A single histidine sits on a helix at the binding site of UPF0235 protein MRA_1997, from Mycobacterium tuberculosis. Most of the remaining site lies on strands, where valines and leucines mix with polar and charged residues. The binder is a 115-residue nanobody.

Target sequence: MTDSVVVRVKPGSHKGPLVEVGPNGELIIYVREPAIDGKANDAVTRLLAAHLQLPKSRVKLVSGATSRFKRFRLSR

Starting nanobody: QLQLVESGGGLVQAGGSMRLSCAASRNIILFSVGWHRQAPGKQRELVAKIAFGITNYADSVKGRFTISRDNTKNTVYLQMNSLKVEDTAVYYCAAFDLNTYETYWGQGTQVTVSS

Predicted starting complex, target first:
């Protein structure tokens, strides 16, 4: 079974590391890392996995590597 | 499709407590779920929402209302304490699908707070 979520990412933010529920119900993930060389993507993956209480290996970025809206697959 | 059914509303005295339930027709783990309310003549407003243990509350209810989730029952609760007459409204459950970004609404439950 494949579960996925779409999150909105704000890289290079002093507000991070932080996960919020936005006005429409979306997850908004703030990370301090810049949107450079996958640094923000790795930080988002770690923070999302922690909030889901899953090992990082069970949370994979599957689309939106260069987008602020990123889809992650969750596996068990 | 996701169906949401609210329950637990009714009449309560000011200063009293009430617990609303929102039962979902299937697993809601990957949803943001919230409560909105609409008083007569007013626009619907967000009261509280929860996703992955992260909660957000309207300023007018902070410290009095608590949102929680029981994943084993596919149910989200709103515990309302220290109720005021201005809390009188129809309360609606809404679920936001984090995969599709679609929103689903319940039919609403009336809460009436009398002095």
């Amino acid at each position: 079974m494949t579960d996925s979520v779409v999150v909105r990412v704000k890289p290079g933010s002093h507000k991070g590391p932080l996960v919020e529920v936005g006005p429409n119900g979306e997850l908004i993930i703030y990370v301090r890392e810049p949107a450079i060389d996958g640094k923000a993507n790795d930080a988002v993956t770690r923070l999302l996995a922690a909030h889901l209480q899953l090992p990082k290996s069970r949370v994979k970025l599957v689309s939106g590597a260069t987008s602020r809206f990123k889809r992650f697959r969750l596996s068990r | 499709q996701l169906q949401l059914v609210e329950s637990g509303g009714g009449l309560v005295q000011a200063g009293g407590s009430m617990r609303l339930s929102c039962a979902a027709s299937r697993n809601i783990i990957l949803f943001s779920v919230g409560w909105h309310r609409q008083a007569p003549g007013k626009q619907r407003e967000l009261v509280a929402k929860i996703a992955f243990g992260i909660t957000n509350y309207a300023d007018s209810v902070k410290g009095r209302f608590t949102i929680s989730r029981d994943n084993t029952k596919n149910t989200v609760y709103l515990q309302m304490n220290s109720l005021k007459v201005e809390d009188t409204a129809v309360y609606y459950c809404a679920a936001f699908d984090l995969n599709t970004y679609e929103t689903y609404w319940g039919q609403g439950t009336q809460v009436t707070v009398s002095s």

All structures and binding effects here are computed estimates that only experiments could confirm. Numbering runs sequentially along each chain and follows no antibody scheme.

At the start, the nanobody's CDR3 lies against the target strand around V6, and its CDR2 reaches target V21 and the helix bearing H51. CDR1 touches target D3, V5, G25 and L74. Every substitution is in the nanobody, and each variant is compared with the parent, the best design up to that point.

Would G53→D change how the nanobody binds the target?

Prediction: Yes, it binds more strongly. G53 in CDR2 has no stable contact, whereas aspartate just reaches target H51. A carboxylate may suit this polar neighbour, though so light a touch explains little. This variant becomes the parent.

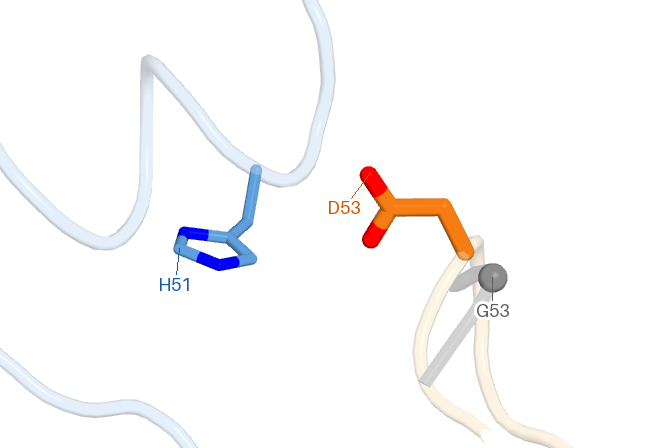
G53→D beside target H51, with the old residue in gray, the new in orange and the target in blue. Dashes in these pictures mark polar contacts in a single prediction; a bond that most other predictions lack is treated as absent in the text.

Is L30→F/Y101→R any cause for concern?

Prediction: Yes, binding is far weaker. In the parent, L30 of CDR1 rests against target D3 and L74. Y101 of CDR3 lies against target V6 and E26 and hydrogen-bonds to the V6 backbone. The variant has no reliable pose, and the pair alone cannot show which substitution is responsible.

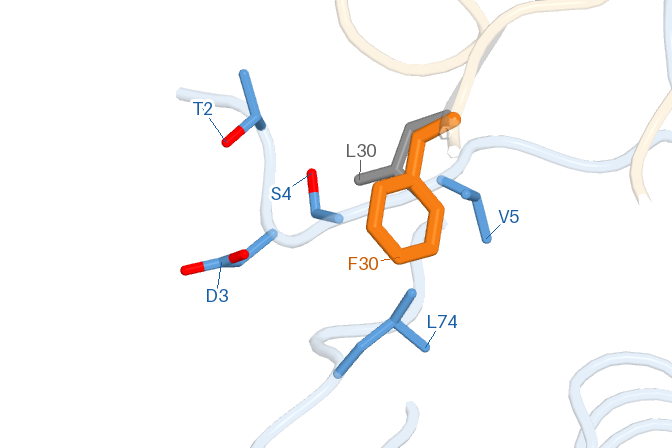
L30→F laid onto the parent's pose, near target D3, V5 and L74.

Does the F52→L variant bind less well than the parent?

Prediction: No, it binds better. F52 in CDR2 contacts target L27 and L52, and leucine keeps both while adding H51. Nanobody K49 also gains a hydrogen bond to the backbone of target V21, and nanobody A51 settles against that valine. The smaller hydrophobic side chain may let the loop sit closer. F52→L is carried forward.

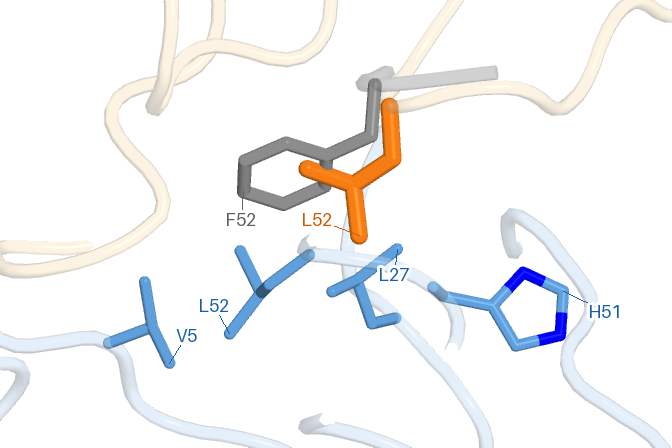
F52→L among target V5, L27, H51 and L52.

Assume Y101→R is introduced alone. Is binding expected to drop?

Prediction: Yes, steeply. The parent's tyrosine lies against target V6, E26 and F69 and hydrogen-bonds to the V6 backbone. Arginine only grazes these residues and loses the bond. Its positive charge, even near acidic E26, seems a poor replacement for a ring that both packs and presents a hydroxyl.

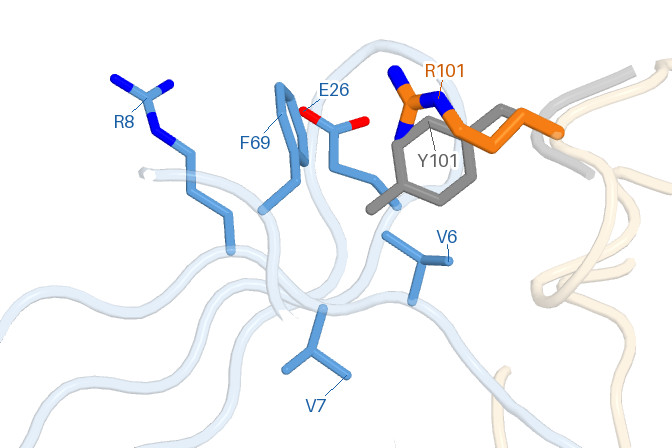
Y101→R near target V6, E26 and F69.

Would F96→H leave the nanobody binding any differently from the parent?

Prediction: Yes, much more weakly. F96 in CDR3 covers target N24, G25 and E26, where glycine leaves room for a flat ring to approach the backbone. Histidine is smaller and more polar and may cover this patch poorly, but the variant's pose is too uncertain to tell.

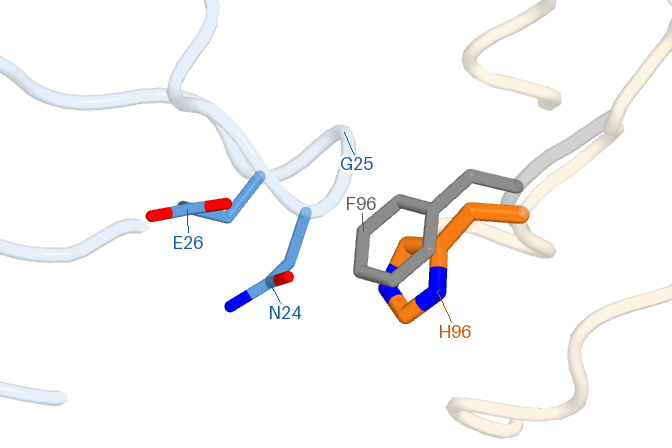
F96→H beside target N24, G25 and E26.

Should we worry about what I54→T does to binding?

Prediction: Yes, binding worsens greatly. I54 in CDR2 nestles among target V19, V21 and H51, between strand and helix. The variant cannot be placed with confidence. Threonine keeps the branched shape but is shorter and carries a hydroxyl, which probably suits the two valines less well.

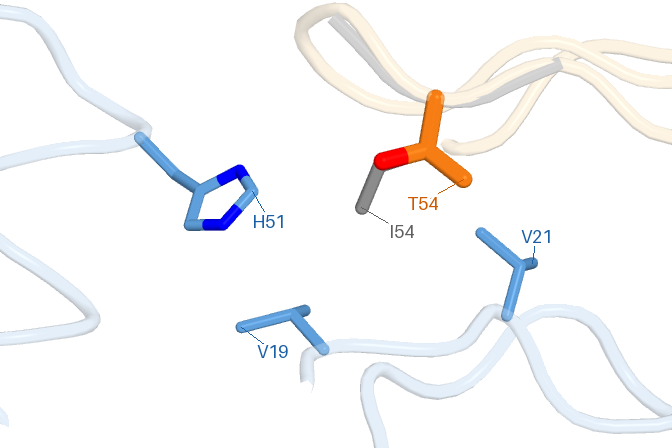
I54→T laid onto the parent's pose, near target V19, V21 and H51.

Does the L30→R/N99→Y variant hold the target less well than the parent?

Prediction: Yes, far less well. R30 forms a salt bridge with target D3 but gives up leucine's contacts with target V5 and L74. In CDR3, Y99 leans on target S4 and R71 without asparagine's hydrogen bonds to them. Nanobody L52 also loses touch with target H51. The salt bridge apparently cannot repay these combined losses.

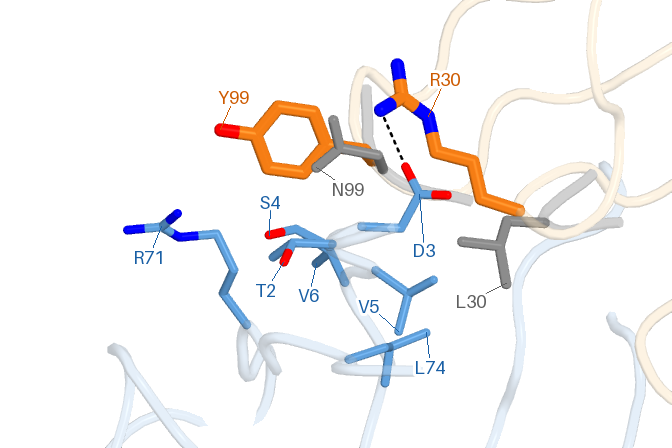
L30→R/N99→Y with target D3, S4, V5, R71 and L74.

Suppose I29→Q is introduced. Does binding fall?

Prediction: No, it stays about level. Neither isoleucine nor glutamine at this CDR1 position makes a lasting contact with the target, which probably explains why the change in polarity matters so little. The parent keeps I29.

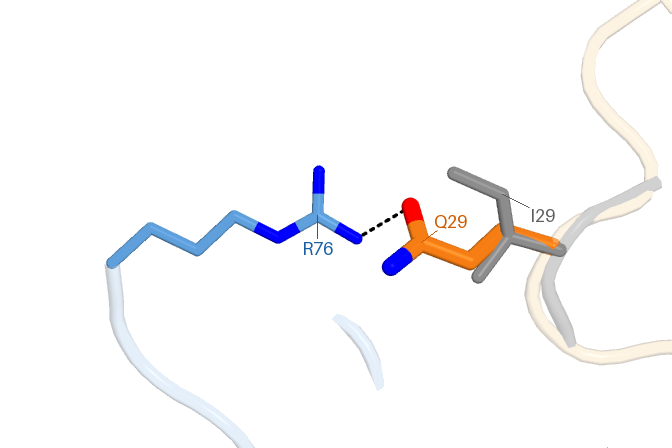
I29→Q with target R76.

Would F96→Q/L98→I make any difference to binding?

Prediction: Yes, it becomes much weaker, with no dependable pose. Glutamine removes the ring covering target N24 to E26. In the parent, L98 of CDR3 fits against target V5 and L27 and forms a backbone-to-backbone hydrogen bond with target V6. Isoleucine branches closer to the backbone and might disturb that fit, but its effect is not isolated.

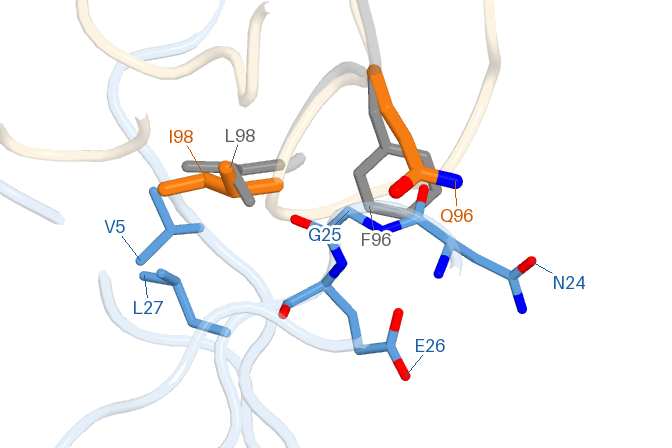
F96→Q/L98→I laid onto the parent's pose, near target V5 and N24 to L27.

Is there reason to worry about L98→N/N99→D?

Prediction: Yes, binding is far worse. The pose shifts, and N98 meets target F69 in place of leucine's packing with target V5 and L27 and its backbone bond to V6. D99 keeps none of asparagine's bonds to target S4 and R71, and nanobody Y101 loses its bond to target V6. Together the substitutions appear to unseat CDR3 from the strand.

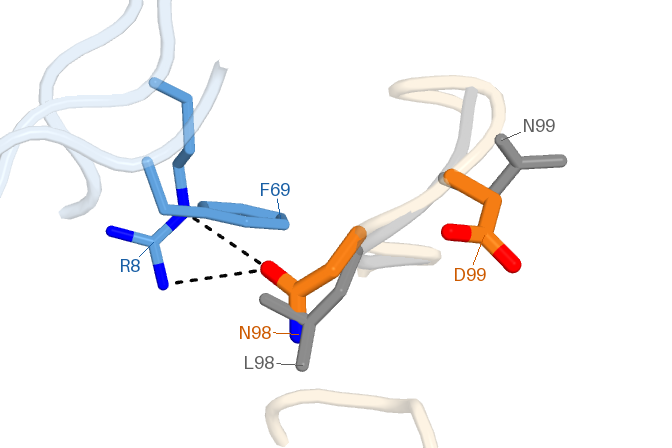
L98→N/N99→D near target R8 and F69, with the parent laid onto the variant's pose.

Does the F96→L variant bind more weakly than the parent?

Prediction: Yes, by a wide margin. Leucine still touches target G25 but no longer reaches N24 or E26. Hydrophobic character alone seems insufficient here, and the breadth of the phenyl ring probably matters.

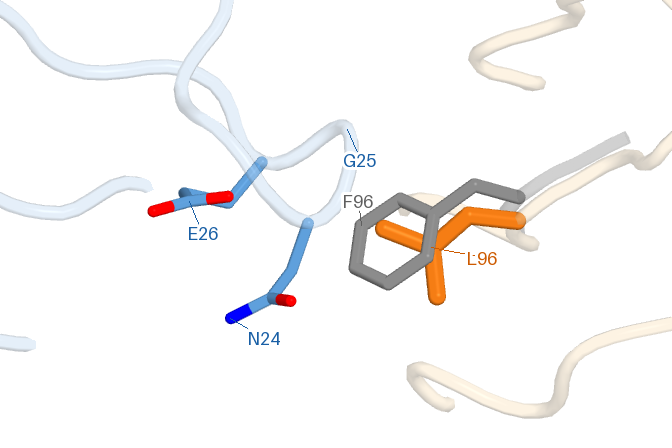
F96→L beside target N24, G25 and E26.

Assume the parent receives D53→S/N56→S. Is binding expected to decline?

Prediction: No, it holds roughly steady. In the current parent, D53 rests against target H51 and hydrogen-bonds to it, whereas serine only brushes it. Farther along CDR2, S56 loses asparagine's faint contact with target V21. These contacts appear dispensable, at least in this combination. The parent is unchanged.

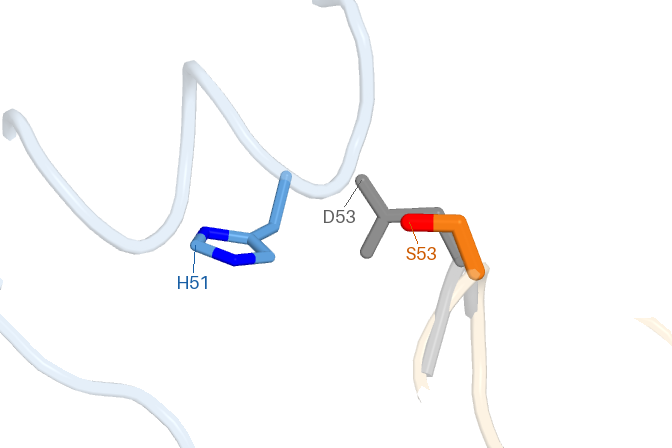
D53→S beside target H51.

Would D53→N/L98→I alter binding relative to the parent?

Prediction: Yes, it weakens sharply, and no trustworthy pose emerges. Asparagine removes the charge beside target H51, while isoleucine reshapes the side chain facing target V5 and L27. Since serine is tolerated at position 53 in the previous variant, L98→I is the likelier cause, though this is an inference.

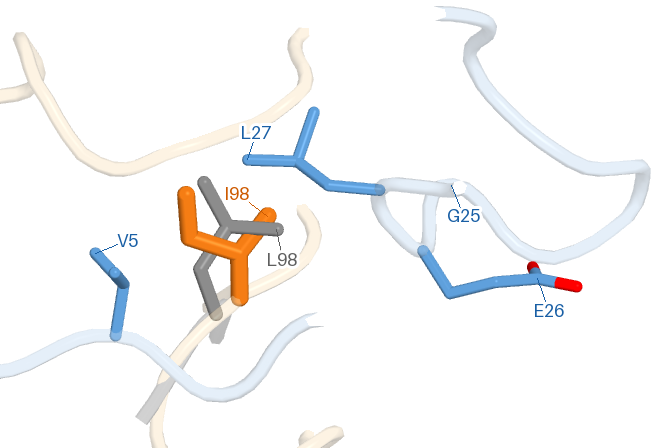
L98→I near target V5, G25, E26 and L27.

Should N99→D/Y101→R concern us?

Prediction: Yes, binding deteriorates greatly. In the parent, these CDR3 residues hydrogen-bond to target S4, R71 and the V6 backbone. The variant's pose is uncertain, so any pairing of aspartate with target R71 is speculation. Y101→R is very costly alone and could account for the loss.

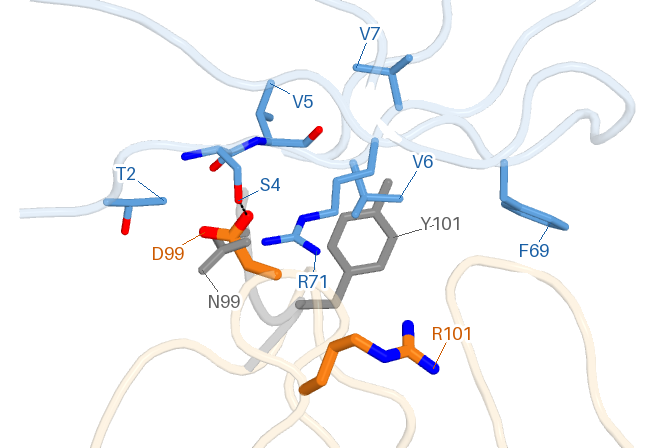
N99→D/Y101→R with target S4, V6, F69 and R71.

Is the S32→Q/I54→Y variant a weaker binder than the parent?

Prediction: Yes, a much weaker one. S32 in CDR1 sits against target G25 and hydrogen-bonds to its backbone, while nanobody I54 fits among target V19, V21 and H51. Both replacements are larger and may crowd the interface, but there is no reliable pose to confirm it.

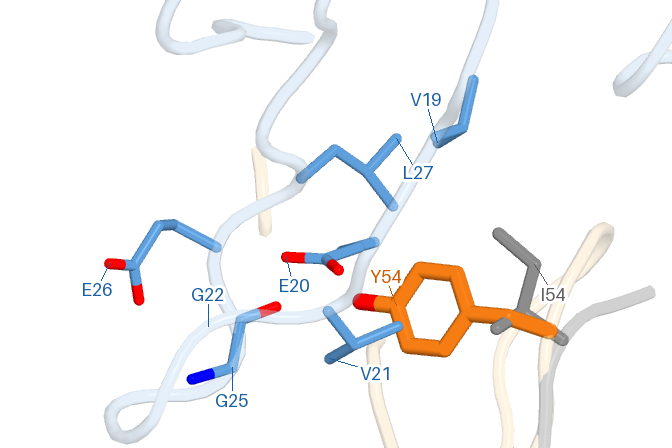
I54→Y laid onto the parent's pose, near target V19, V21 and L27.

Suppose S32→T/N99→S is introduced. Does binding drop?

Prediction: No, it rises. T32 keeps serine's contact and hydrogen bond with target G25. S99 keeps the hydrogen bonds to target S4 and R71, although it no longer packs against S4. Both small polar residues preserve the bonding pattern, but the contacts do not explain the gain, and neither can take sole credit. The pair is carried forward.

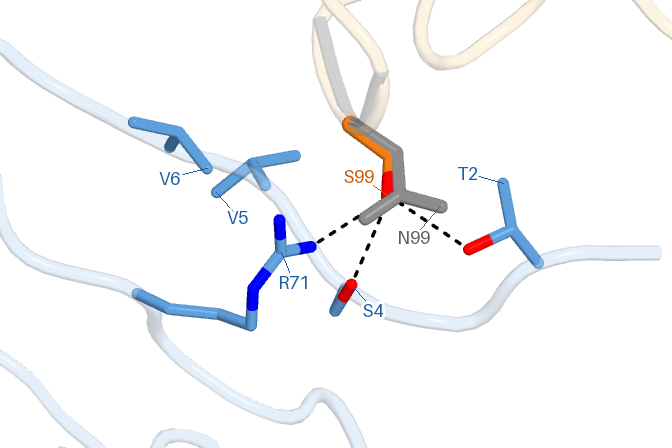
N99→S near target S4, V6 and R71.

Would F96→R make the nanobody bind any differently?

Prediction: Yes, more weakly. Arginine lies against target N24 and G25 and adds a hydrogen bond to the N24 backbone, but loses target E26 despite their opposite charges. Its flat guanidinium group may stand in only partly for the ring.

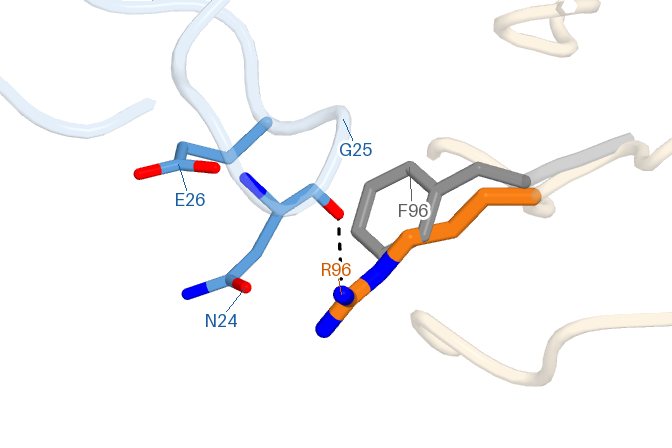
F96→R beside target N24, G25 and E26.

Need we worry about N56→Y/F96→L?

Prediction: Yes, binding is much poorer. Y56 finds no stable contact where asparagine grazes target V21, and L96 again reaches only target G25. Nanobody K49 loses its hydrogen bond to target V21, and nanobody A51 its contact there. Given its effect alone, F96→L probably explains much of the loss.

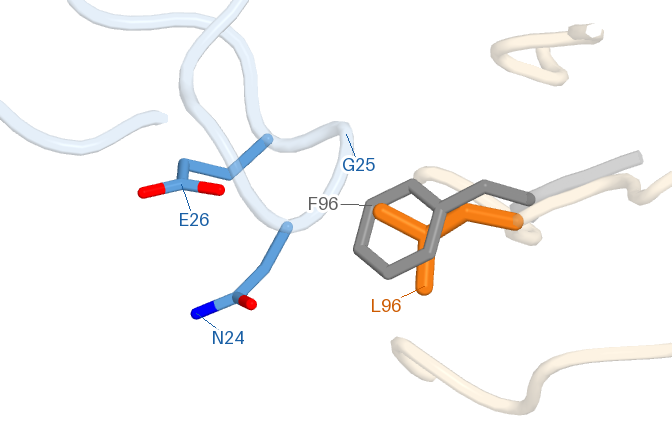
F96→L with target N24, G25 and E26.

Does the L52→W/F96→E variant bind less well than the parent?

Prediction: Yes, far less well, and its placement is unresolved. Tryptophan may be too bulky where nanobody L52 meets target H51 and L52. Glutamate replaces the ring at position 96 with a negative charge near target E26. Either could be responsible.

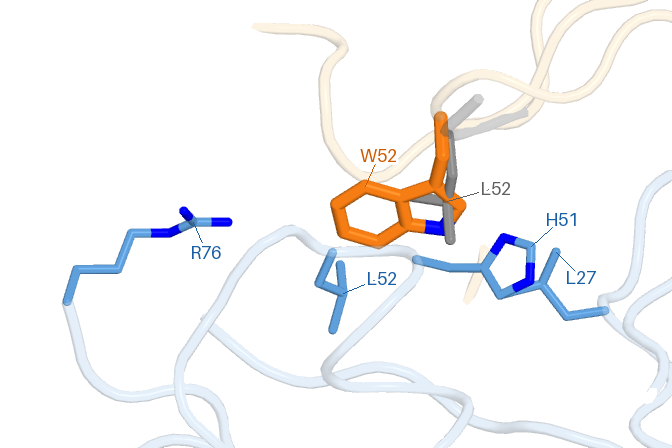
L52→W laid onto the parent's pose, near target L27, H51 and L52.

The best design of the series carries S32→T/F52→L/G53→D/N99→S and is predicted to bind far better than the starting nanobody, with a confidently modelled interface.

Final nanobody: QLQLVESGGGLVQAGGSMRLSCAASRNIILFTVGWHRQAPGKQRELVAKIALDITNYADSVKGRFTISRDNTKNTVYLQMNSLKVEDTAVYYCAAFDLSTYETYWGQGTQVTVSS

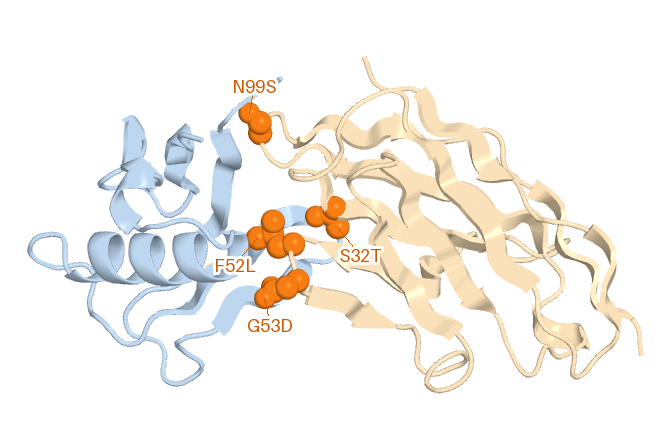
The final complex, with the target in pale blue, the nanobody in pale orange and the side chains that differ from the start as orange spheres.

For this target, the predictions favor a CDR3 held closely against the strands. F96 spreads a phenyl ring over target N24 to E26, L98 packs against target V5 and L27 while pairing with the V6 backbone, and Y101 supplies both a ring and a hydrogen bond to that backbone. Position 99 suits a small, neutral polar residue that bonds to target S4 and R71.

In CDR2, they favor medium-sized aliphatic side chains, with leucine at 52 against the target helix and isoleucine at 54 against target V19 and V21. Aspartate at 53 is preferred to glycine, though its charge appears optional. In CDR1, they favor leucine at 30 and a small hydroxyl-bearing residue at 32 beside target G25. Position 29 tolerates glutamine.

The predictions argue against replacing the rings at 96 and 101 or putting threonine at 54. Less directly, from paired substitutions, they also argue against reshaping L98, adding bulk at 30, 32, 54 or 99, and giving up close packing and hydrogen bonds for a nearby opposite charge.